User: The target is ADR093Wp from Eremothecium: MKDAVSTGQNDGVSILLLGLAASGKTTLLRQLQLGNVSASTVDGLPVETVAYRNVVLSSWDPSRAVDHAAFASSRHERCKALIFVVDAADRAGIDAARATLHTLLDDCALRARPLLLLANKTDLPDALPDGELCDLLGLAGGLPRPWRLQAVSAARRTGIYPGLEWLTATLESGRSGRPAQFAAARSIGAAVSD

The starting design is a 90-residue minibinder: SRVKRMLRKALEELFEEFAIFKEYLPDRVGIHFQIIFLKDAIDEETDGELKADYRKILGILQRAFSALENDAPPEEVERIKDELMERLSQ

A model of the two together, with the target as the first chain:
Amino acid sequence: MKDAVSTGQNDGVSILLLGLAASGKTTLLRQLQLGNVSASTVDGLPVETVAYRNVVLSSWDPSRAVDHAAFASSRHERCKALIFVVDAADRAGIDAARATLHTLLDDCALRARPLLLLANKTDLPDALPDGELCDLLGLAGGLPRPWRLQAVSAARRTGIYPGLEWLTATLESGRSGRPAQFAAARSIGAAVSD
Amino acid sequence: SRVKRMLRKALEELFEEFAIFKEYLPDRVGIHFQIIFLKDAIDEETDGELKADYRKILGILQRAFSALENDAPPEEVERIKDELMERLSQ
Repeated sequence: MKDAVSTGQNDGVSILLLGLAASGKTTLLRQLQLGNVSASTVDGLPVETVAYRNVVLSSWDPSRAVDHAAFASSRHERCKALIFVVDAADRAGIDAARATLHTLLDDCALRARPLLLLANKTDLPDALPDGELCDLLGLAGGLPRPWRLQAVSAARRTGIYPGLEWLTATLESGRSGRPAQFAAARSIGAAVSD
Repeated sequence: SRVKRMLRKALEELFEEFAIFKEYLPDRVGIHFQIIFLKDAIDEETDGELKADYRKILGILQRAFSALENDAPPEEVERIKDELMERLSQ
């Protein structure tokens, strides 16, 4: 807490890019062409950070951060948005991703922060359809915050920029006065209409 | 100021990438992040003269975003970019 208060300076727009190990979050981070990814270890927790054109992305696996509450809380309080990366082709890992995601969504410091959910590896034949992925992640009923599921493929370099376009529009407007649309068919690209 | 230097660096890099047409964030997304960054800087700034200067820069950024959003002619977008970079050099 002390160091976060003492910095007072705007070092950029803080965004968290979180996900389980092997979700592909590091590959996506590097595809933004953000210069050097700075890798460090915080008390044994691998953390990747990159600054890109006044955006600061901080990335780690929250399921490995159980004993890092002060570190995590400081980042949660400062961030503007949450990006969560899930491997859409890893059926066996979905339950762990769901648990990790909902632990984050229940955190008071992240309340009301926009969520960009990146469904990675959608180029693979075993990739789950977006609707089924939303159901398995516990999102079929929607969320009380701006959110969007965006299919991406690091291998094909597709999807991340449409996702970022939605995120920046959401962050800039806050609310346009139009309600978010909630429907069973809202698993792809239309969860928020700002 | 530090904010203006950070903005100038970010925008120079963004505009340089246009010139070489390599893979990068779309112009609209890049400008939008700078708008968000500058709005935060305005909210935190206590010096009235800097605040006013930042608001003028914000207005130019918002015109750039609107021009890109509406597919304005490249000449119009270039004029807005030139105006922005000149102000950031002061």

How does it sit on the target?

Model: Its second helix provides most of the interface. Binder F33 and I36 rest on a largely nonpolar patch formed by target V13, I15, V55, T168 and L171. Around them, binder R28, K39 and D40 form salt bridges with target E165, E172 and K80, respectively. The first helix lies against the target loops carrying D11 and R53. These structures and all the outcomes are computed predictions, not measurements.

User: What does mutating the binder with I36→A/F37→E/E44→Y do?

Model: This candidate scores far below the start, which remains the parent sequence, the best design so far. No reliable pose emerges. Alanine would shorten the reach toward target V13, T168 and L171, and glutamate would put a charge where a ring covers target N10, G12 and N54. Either could hurt, while binder E44 only grazes the target.

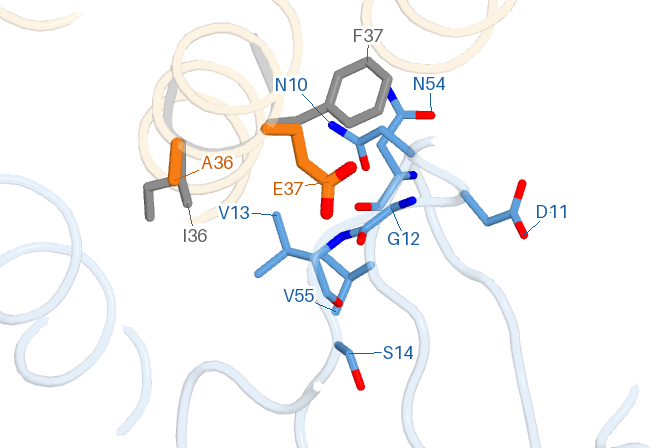
I36→A/F37→E overlaid on the parent pose near target G12, V13 and N54, with old side chains gray, new ones orange and target residues blue. Throughout, dashed lines are the polar contacts of just the one model drawn; only those that persist from model to model count as bonds in the text.

User: What about H32→R/Q34→N?

Model: The modelled interaction gets stronger, and both mutations enter the parent sequence. Binder R32 gives up histidine's hydrogen bond to target T168 but keeps the packing and adds a salt bridge to target E172. The shorter binder N34 still hydrogen-bonds to target N54 and the R53 backbone, and binder V29 gains contact with target L164. The new charge pair is a plausible cause, though neither mutation is tested alone.

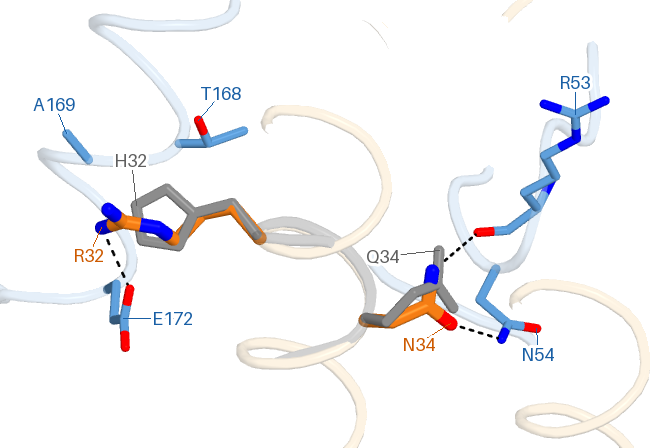
H32→R/Q34→N beside target R53, N54, T168 and E172.

User: How does E13→Y/F33→Y/E44→I fare?

Model: It is predicted to bind far worse and is dropped. Its placement is uncertain, so only the old contacts offer clues. Binder F33 nestles among target V13, I15, V55 and T168, where tyrosine's hydroxyl may lack room or a polar partner. Replacing binder E13 also removes the charge that pairs with target R53, whereas binder E44 has little contact to lose.

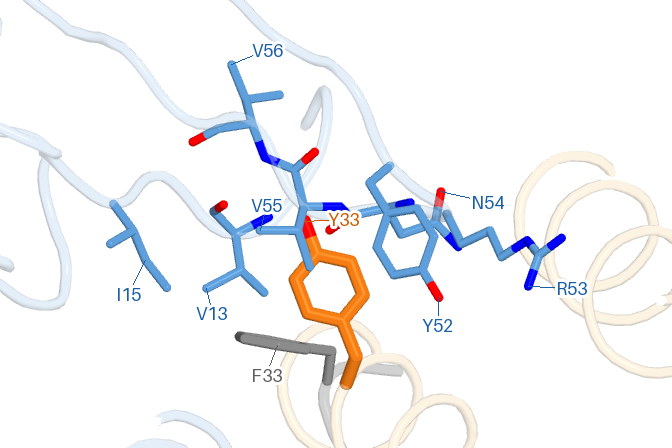
F33→Y overlaid on the parent pose near target V13, I15 and V55.

User: And P26→V/F37→V/E78→L?

Model: This one scores above the parent sequence and replaces it. Binder V26 touches target Y161 as proline does, V37 keeps target G12 but loses target N10 and N54, and binder position 78 makes no lasting contact. Nothing in these contacts accounts for the gain.

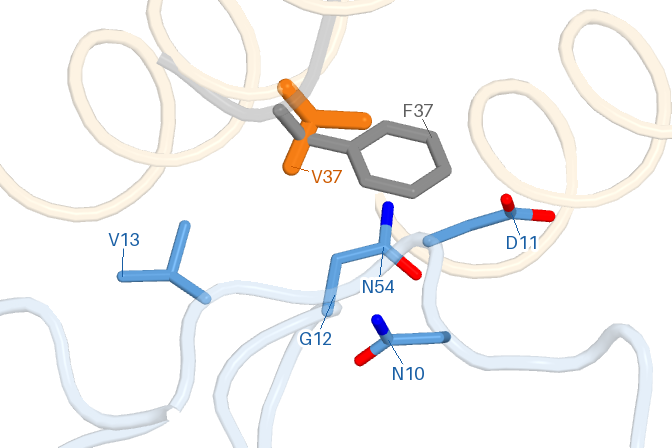
F37→V beside target N10, G12 and N54.

User: What happens with V26→A/R32→H/V37→L?

Model: The modelled interaction gets much weaker, so the parent sequence stays. There is no dependable pose to inspect. Histidine, usually neutral, would probably forfeit binder R32's salt bridge to target E172, which fits the earlier gain with arginine. Altered packing against target Y161 and G12 from the other mutations could also matter.

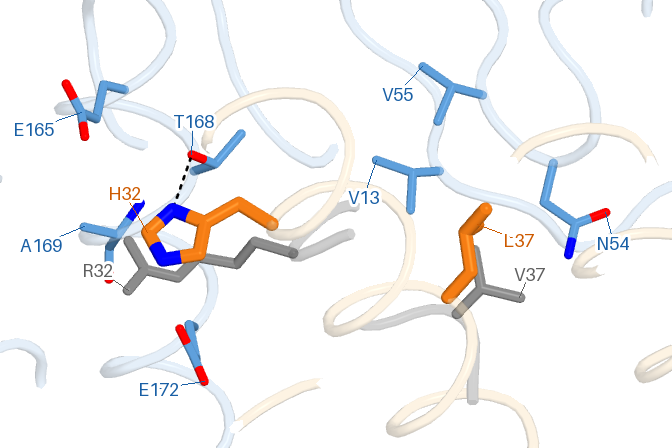
R32→H/V37→L with target V13, N54, T168 and E172.

User: What about V26→P/P74→L?

Model: The candidate is predicted to bind better, and both mutations carry forward. The restored binder P26 meets target Y161, just as valine does, and binder position 74 has no persistent target partner. Proline often suits the beginning of a helix, so an effect on the binder's own shape is possible, but the contacts give no explanation.

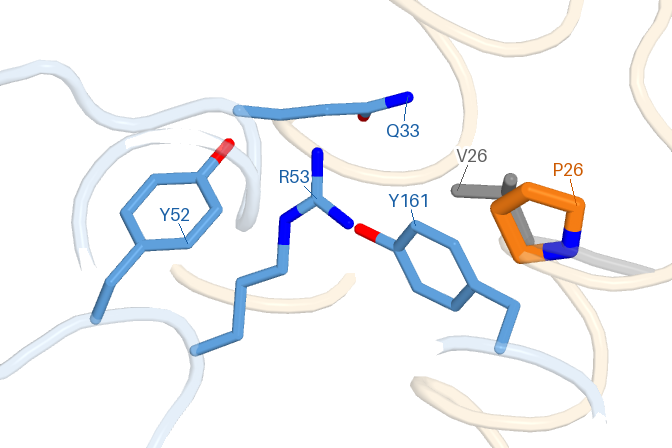
V26→P with target Y52, R53 and Y161.

User: How does K39→R/S66→A compare?

Model: It scores far below the parent sequence and is set aside. Binder K39 pairs with target E172 and also meets target R175 through packing and a backbone hydrogen bond. Arginine here retains only the E172 salt bridge, while binder I36 trades target E172 for T168. Losing the R175 contacts may be costly, though S66→A, outside the interface, could act indirectly.

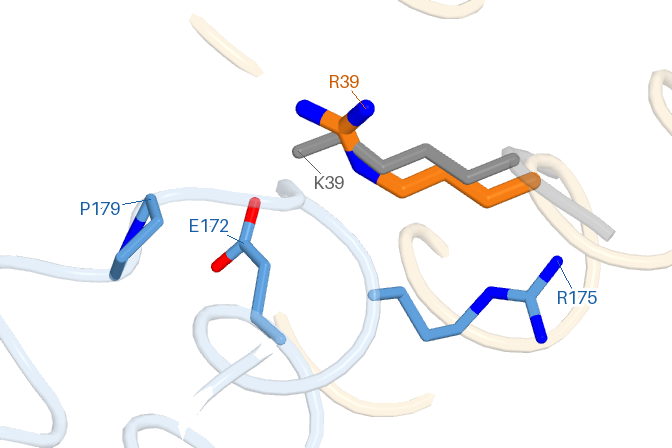
K39→R near target E172, R175 and P179.

User: And K22→N/V37→F/K39→R?

Model: Predicted binding is worse, leaving the parent sequence in place. Binder F37 regains target N10 and N54, but binder R39 again lacks contact with target R175. Binder D40 loses its salt bridge to that residue too, and binder E17 loses its hydrogen bond to target Y52. Those losses may outweigh the added packing. Binder position 22, in a loop, has no regular target contact.

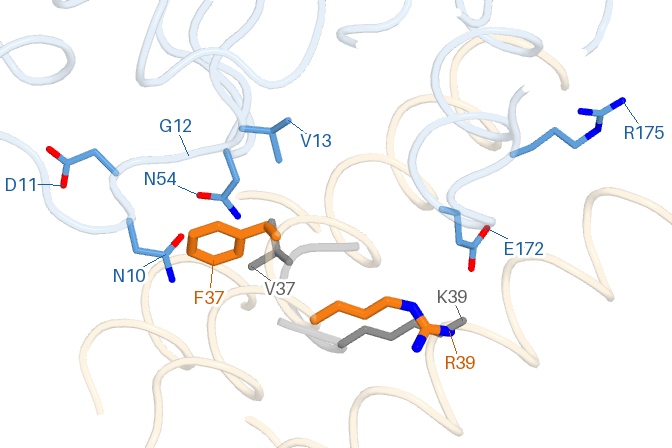
V37→F/K39→R with target N10, G12, N54, E172 and R175.

User: What does K39→R/E45→S do?

Model: The modelled interaction becomes far weaker, and neither mutation is kept. Binder R39 pairs with target E172 and touches target R175, bringing positive charges close together. Binder D40's bridge to R175 disappears, as do the contacts of binder E17 and V29 with target Y52 and Y161. A disturbed charge network may be responsible, though binder position 45 could contribute without contacting the target.

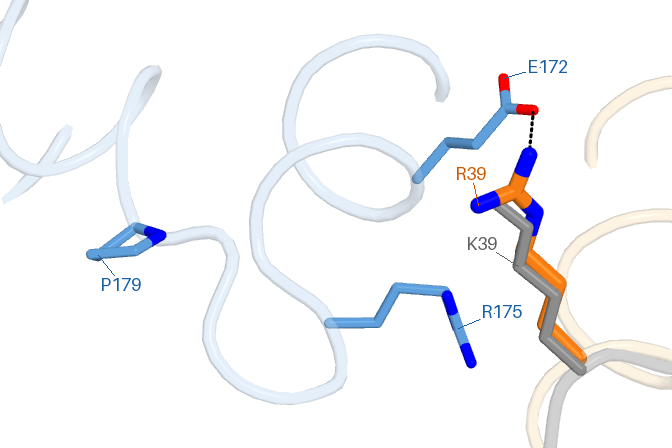
K39→R alongside target E172 and R175.

User: What about E17→Q/L25→F/P26→M?

Model: This candidate is predicted to bind much worse and is discarded. Binder Q17 hydrogen-bonds to target Y52 and R53 but cannot form glutamate's salt bridge. Binder F25 and M26 both touch target Y161, yet leucine's contacts with target P162 and E165 are gone, suggesting that a flat ring fits less well. Binder M6 also loses its backbone hydrogen bond to target N54.

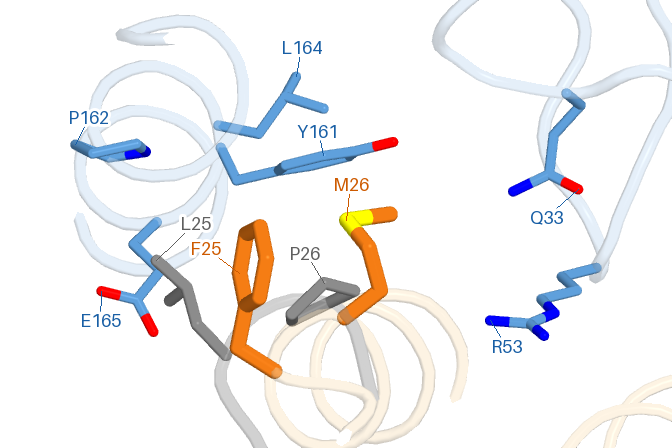
L25→F/P26→M near target Y161, P162 and E165.

User: How does R2→H/E13→Y turn out?

Model: It scores below the parent sequence, which is retained. Binder R2 forms a salt bridge with target D11, which the shorter histidine hardly reaches. Binder Y13 only brushes target R53, and binder E17 leaves target Y52 and R53 for target Q33. Binder D27 picks up a bridge to R53, but apparently that does not make up for the first helix's lost pairings.

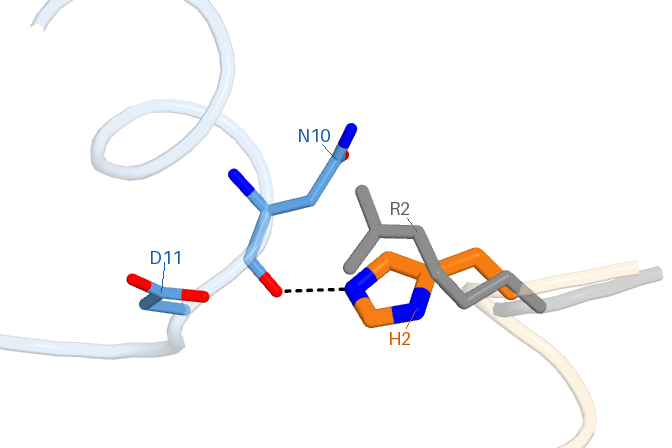
R2→H beside target N10 and D11.

User: And R32→K/D40→A?

Model: Binding is predicted to be far worse, so the parent sequence is unchanged. The candidate cannot be placed with confidence. Alanine removes the charge linking binder D40 to target K80 and R175. Lysine stays positive, but may not reproduce the way binder R32 lies across target T168, A169 and E172.

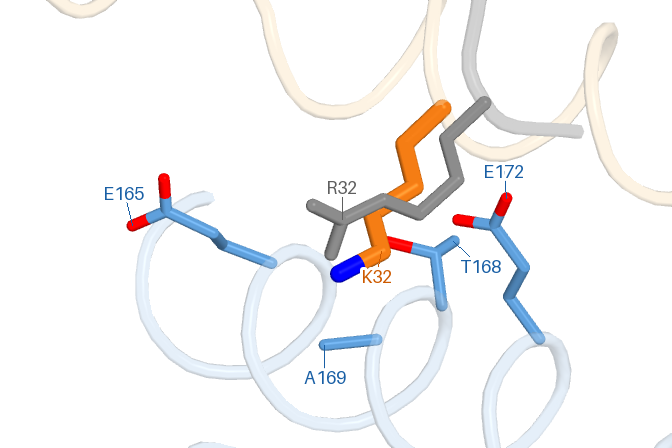
R32→K overlaid on the parent pose near target T168, A169 and E172.

User: What comes of L14→M/R28→K?

Model: The modelled interaction weakens sharply, and the candidate is dropped. Binder M14 still touches target R53, and binder K28 still pairs with target E165, so the direct contacts do not explain it. Elsewhere, binder M6 loses its hydrogen bond to target N54, and binder L25 and V29 slip off target P162 and Y161, hinting at a shift in seating.

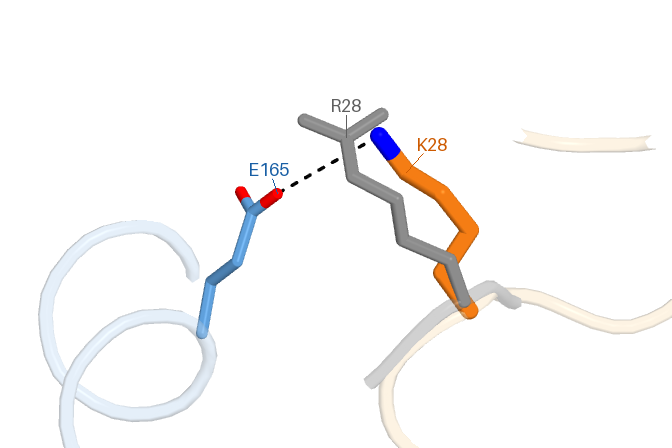
R28→K beside target E165.

User: What about I31→V/V37→F/K39→R?

Model: It is predicted to bind better and becomes the parent sequence. Binder F37 covers target N10, G12 and N54. Binder R39 pairs with target E172 and rests against target R175 despite their like charges, and binder D40 keeps its bridge to R175.

This candidate differs from the lower-scoring K22→N/V37→F/K39→R only at binder positions 22 and 31, neither in steady contact with the target. Valine at 31, or keeping lysine at 22, may therefore help indirectly, perhaps by preserving the arrangement around target R175.

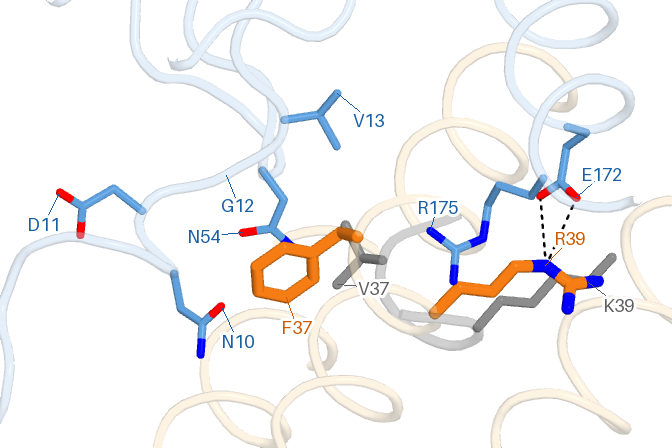
V37→F/K39→R among target N10, G12, N54, E172 and R175.

User: How does E13→D/D40→A do?

Model: This pair scores below the parent sequence and is not adopted. Binder D13 exchanges glutamate's salt bridge to target R53 for a hydrogen bond and packing with target Y52. Binder A40 loses the bridges to target K80 and R175. Both candidates containing D40→A fall back, suggesting that the acid matters, though it is never changed alone.

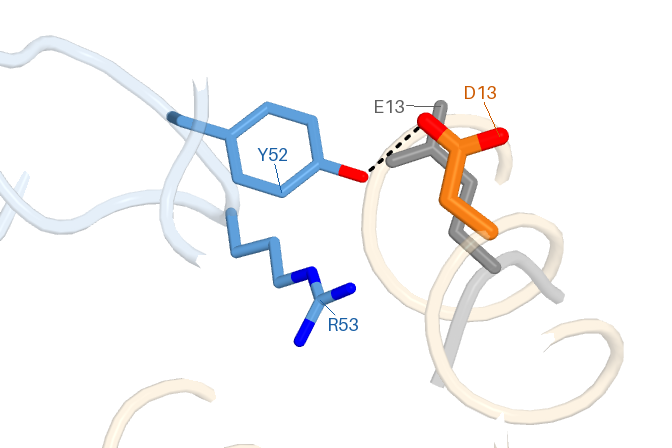
E13→D near target Y52 and R53.

User: And F33→L/I36→V/F37→K?

Model: The modelled interaction gets far weaker, and the parent sequence stands. Without a trustworthy pose, the cause is an inference. Smaller side chains at binder positions 33 and 36 would underfill the patch around target V13, I15, V55 and L171, while lysine would put a charge beside target G12.

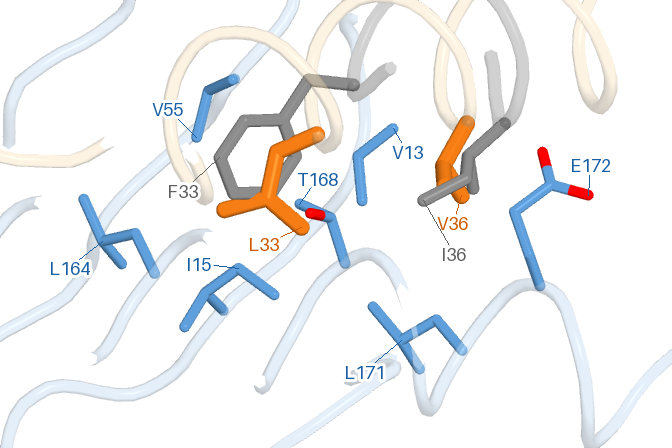
F33→L/I36→V overlaid on the parent pose near target V13, I15, V55 and L171.

User: Which design comes out best overall?

Model: The one produced by I31→V/V37→F/K39→R: SRVKRMLRKALEELFEEFAIFKEYLPDRVGVRFNIIFLRDAIDEETDGELKADYRKILGILQRAFSALENDAPLEEVLRIKDELMERLSQ

It is predicted to bind far better than the start, with a confidently modelled interface. Its net mutations are I31→V/H32→R/Q34→N/K39→R/P74→L/E78→L, since binder P26 and F37 are both restored.

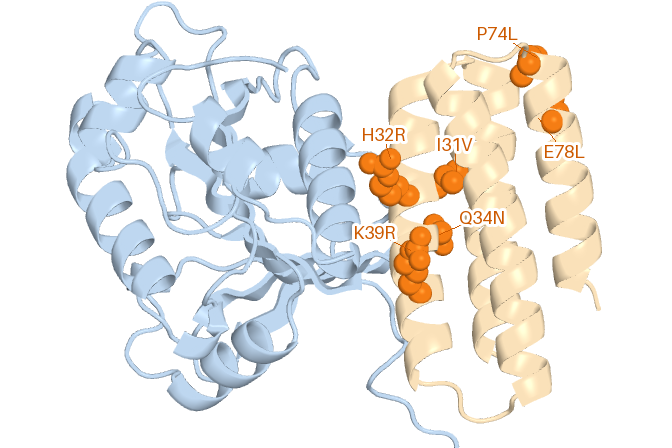
The whole final complex, with the target pale blue, the binder pale orange and side chains that differ from the start as orange spheres.

User: What does this target want from a binder?

Model: The predictions favor a nonpolar center, with binder F33 and I36 filling the patch around target V13, I15, V55 and L171, and binder L25, P26 and V29 against target Y161. Binder position 37 accepts phenylalanine or valine over target G12, and the amide of binder N34 suits the target's R53–N54 loop.

Around that center, they favor complementary charges: binder R2 for target D11, binder R28 for target E165, and binder R32 and a basic residue at 39 near target E172. Acids belong at binder 13 and 17, facing target R53, and at 40, facing target K80 and R175. Arginine at 39 appears to depend on the surrounding sequence.

They argue against shrinking the central side chains, adding a hydroxyl at binder 33 or a charge at 37, removing the outer salt bridges, or assuming that lysine and arginine are interchangeable. Because every candidate combines mutations, each single-position preference remains an inference.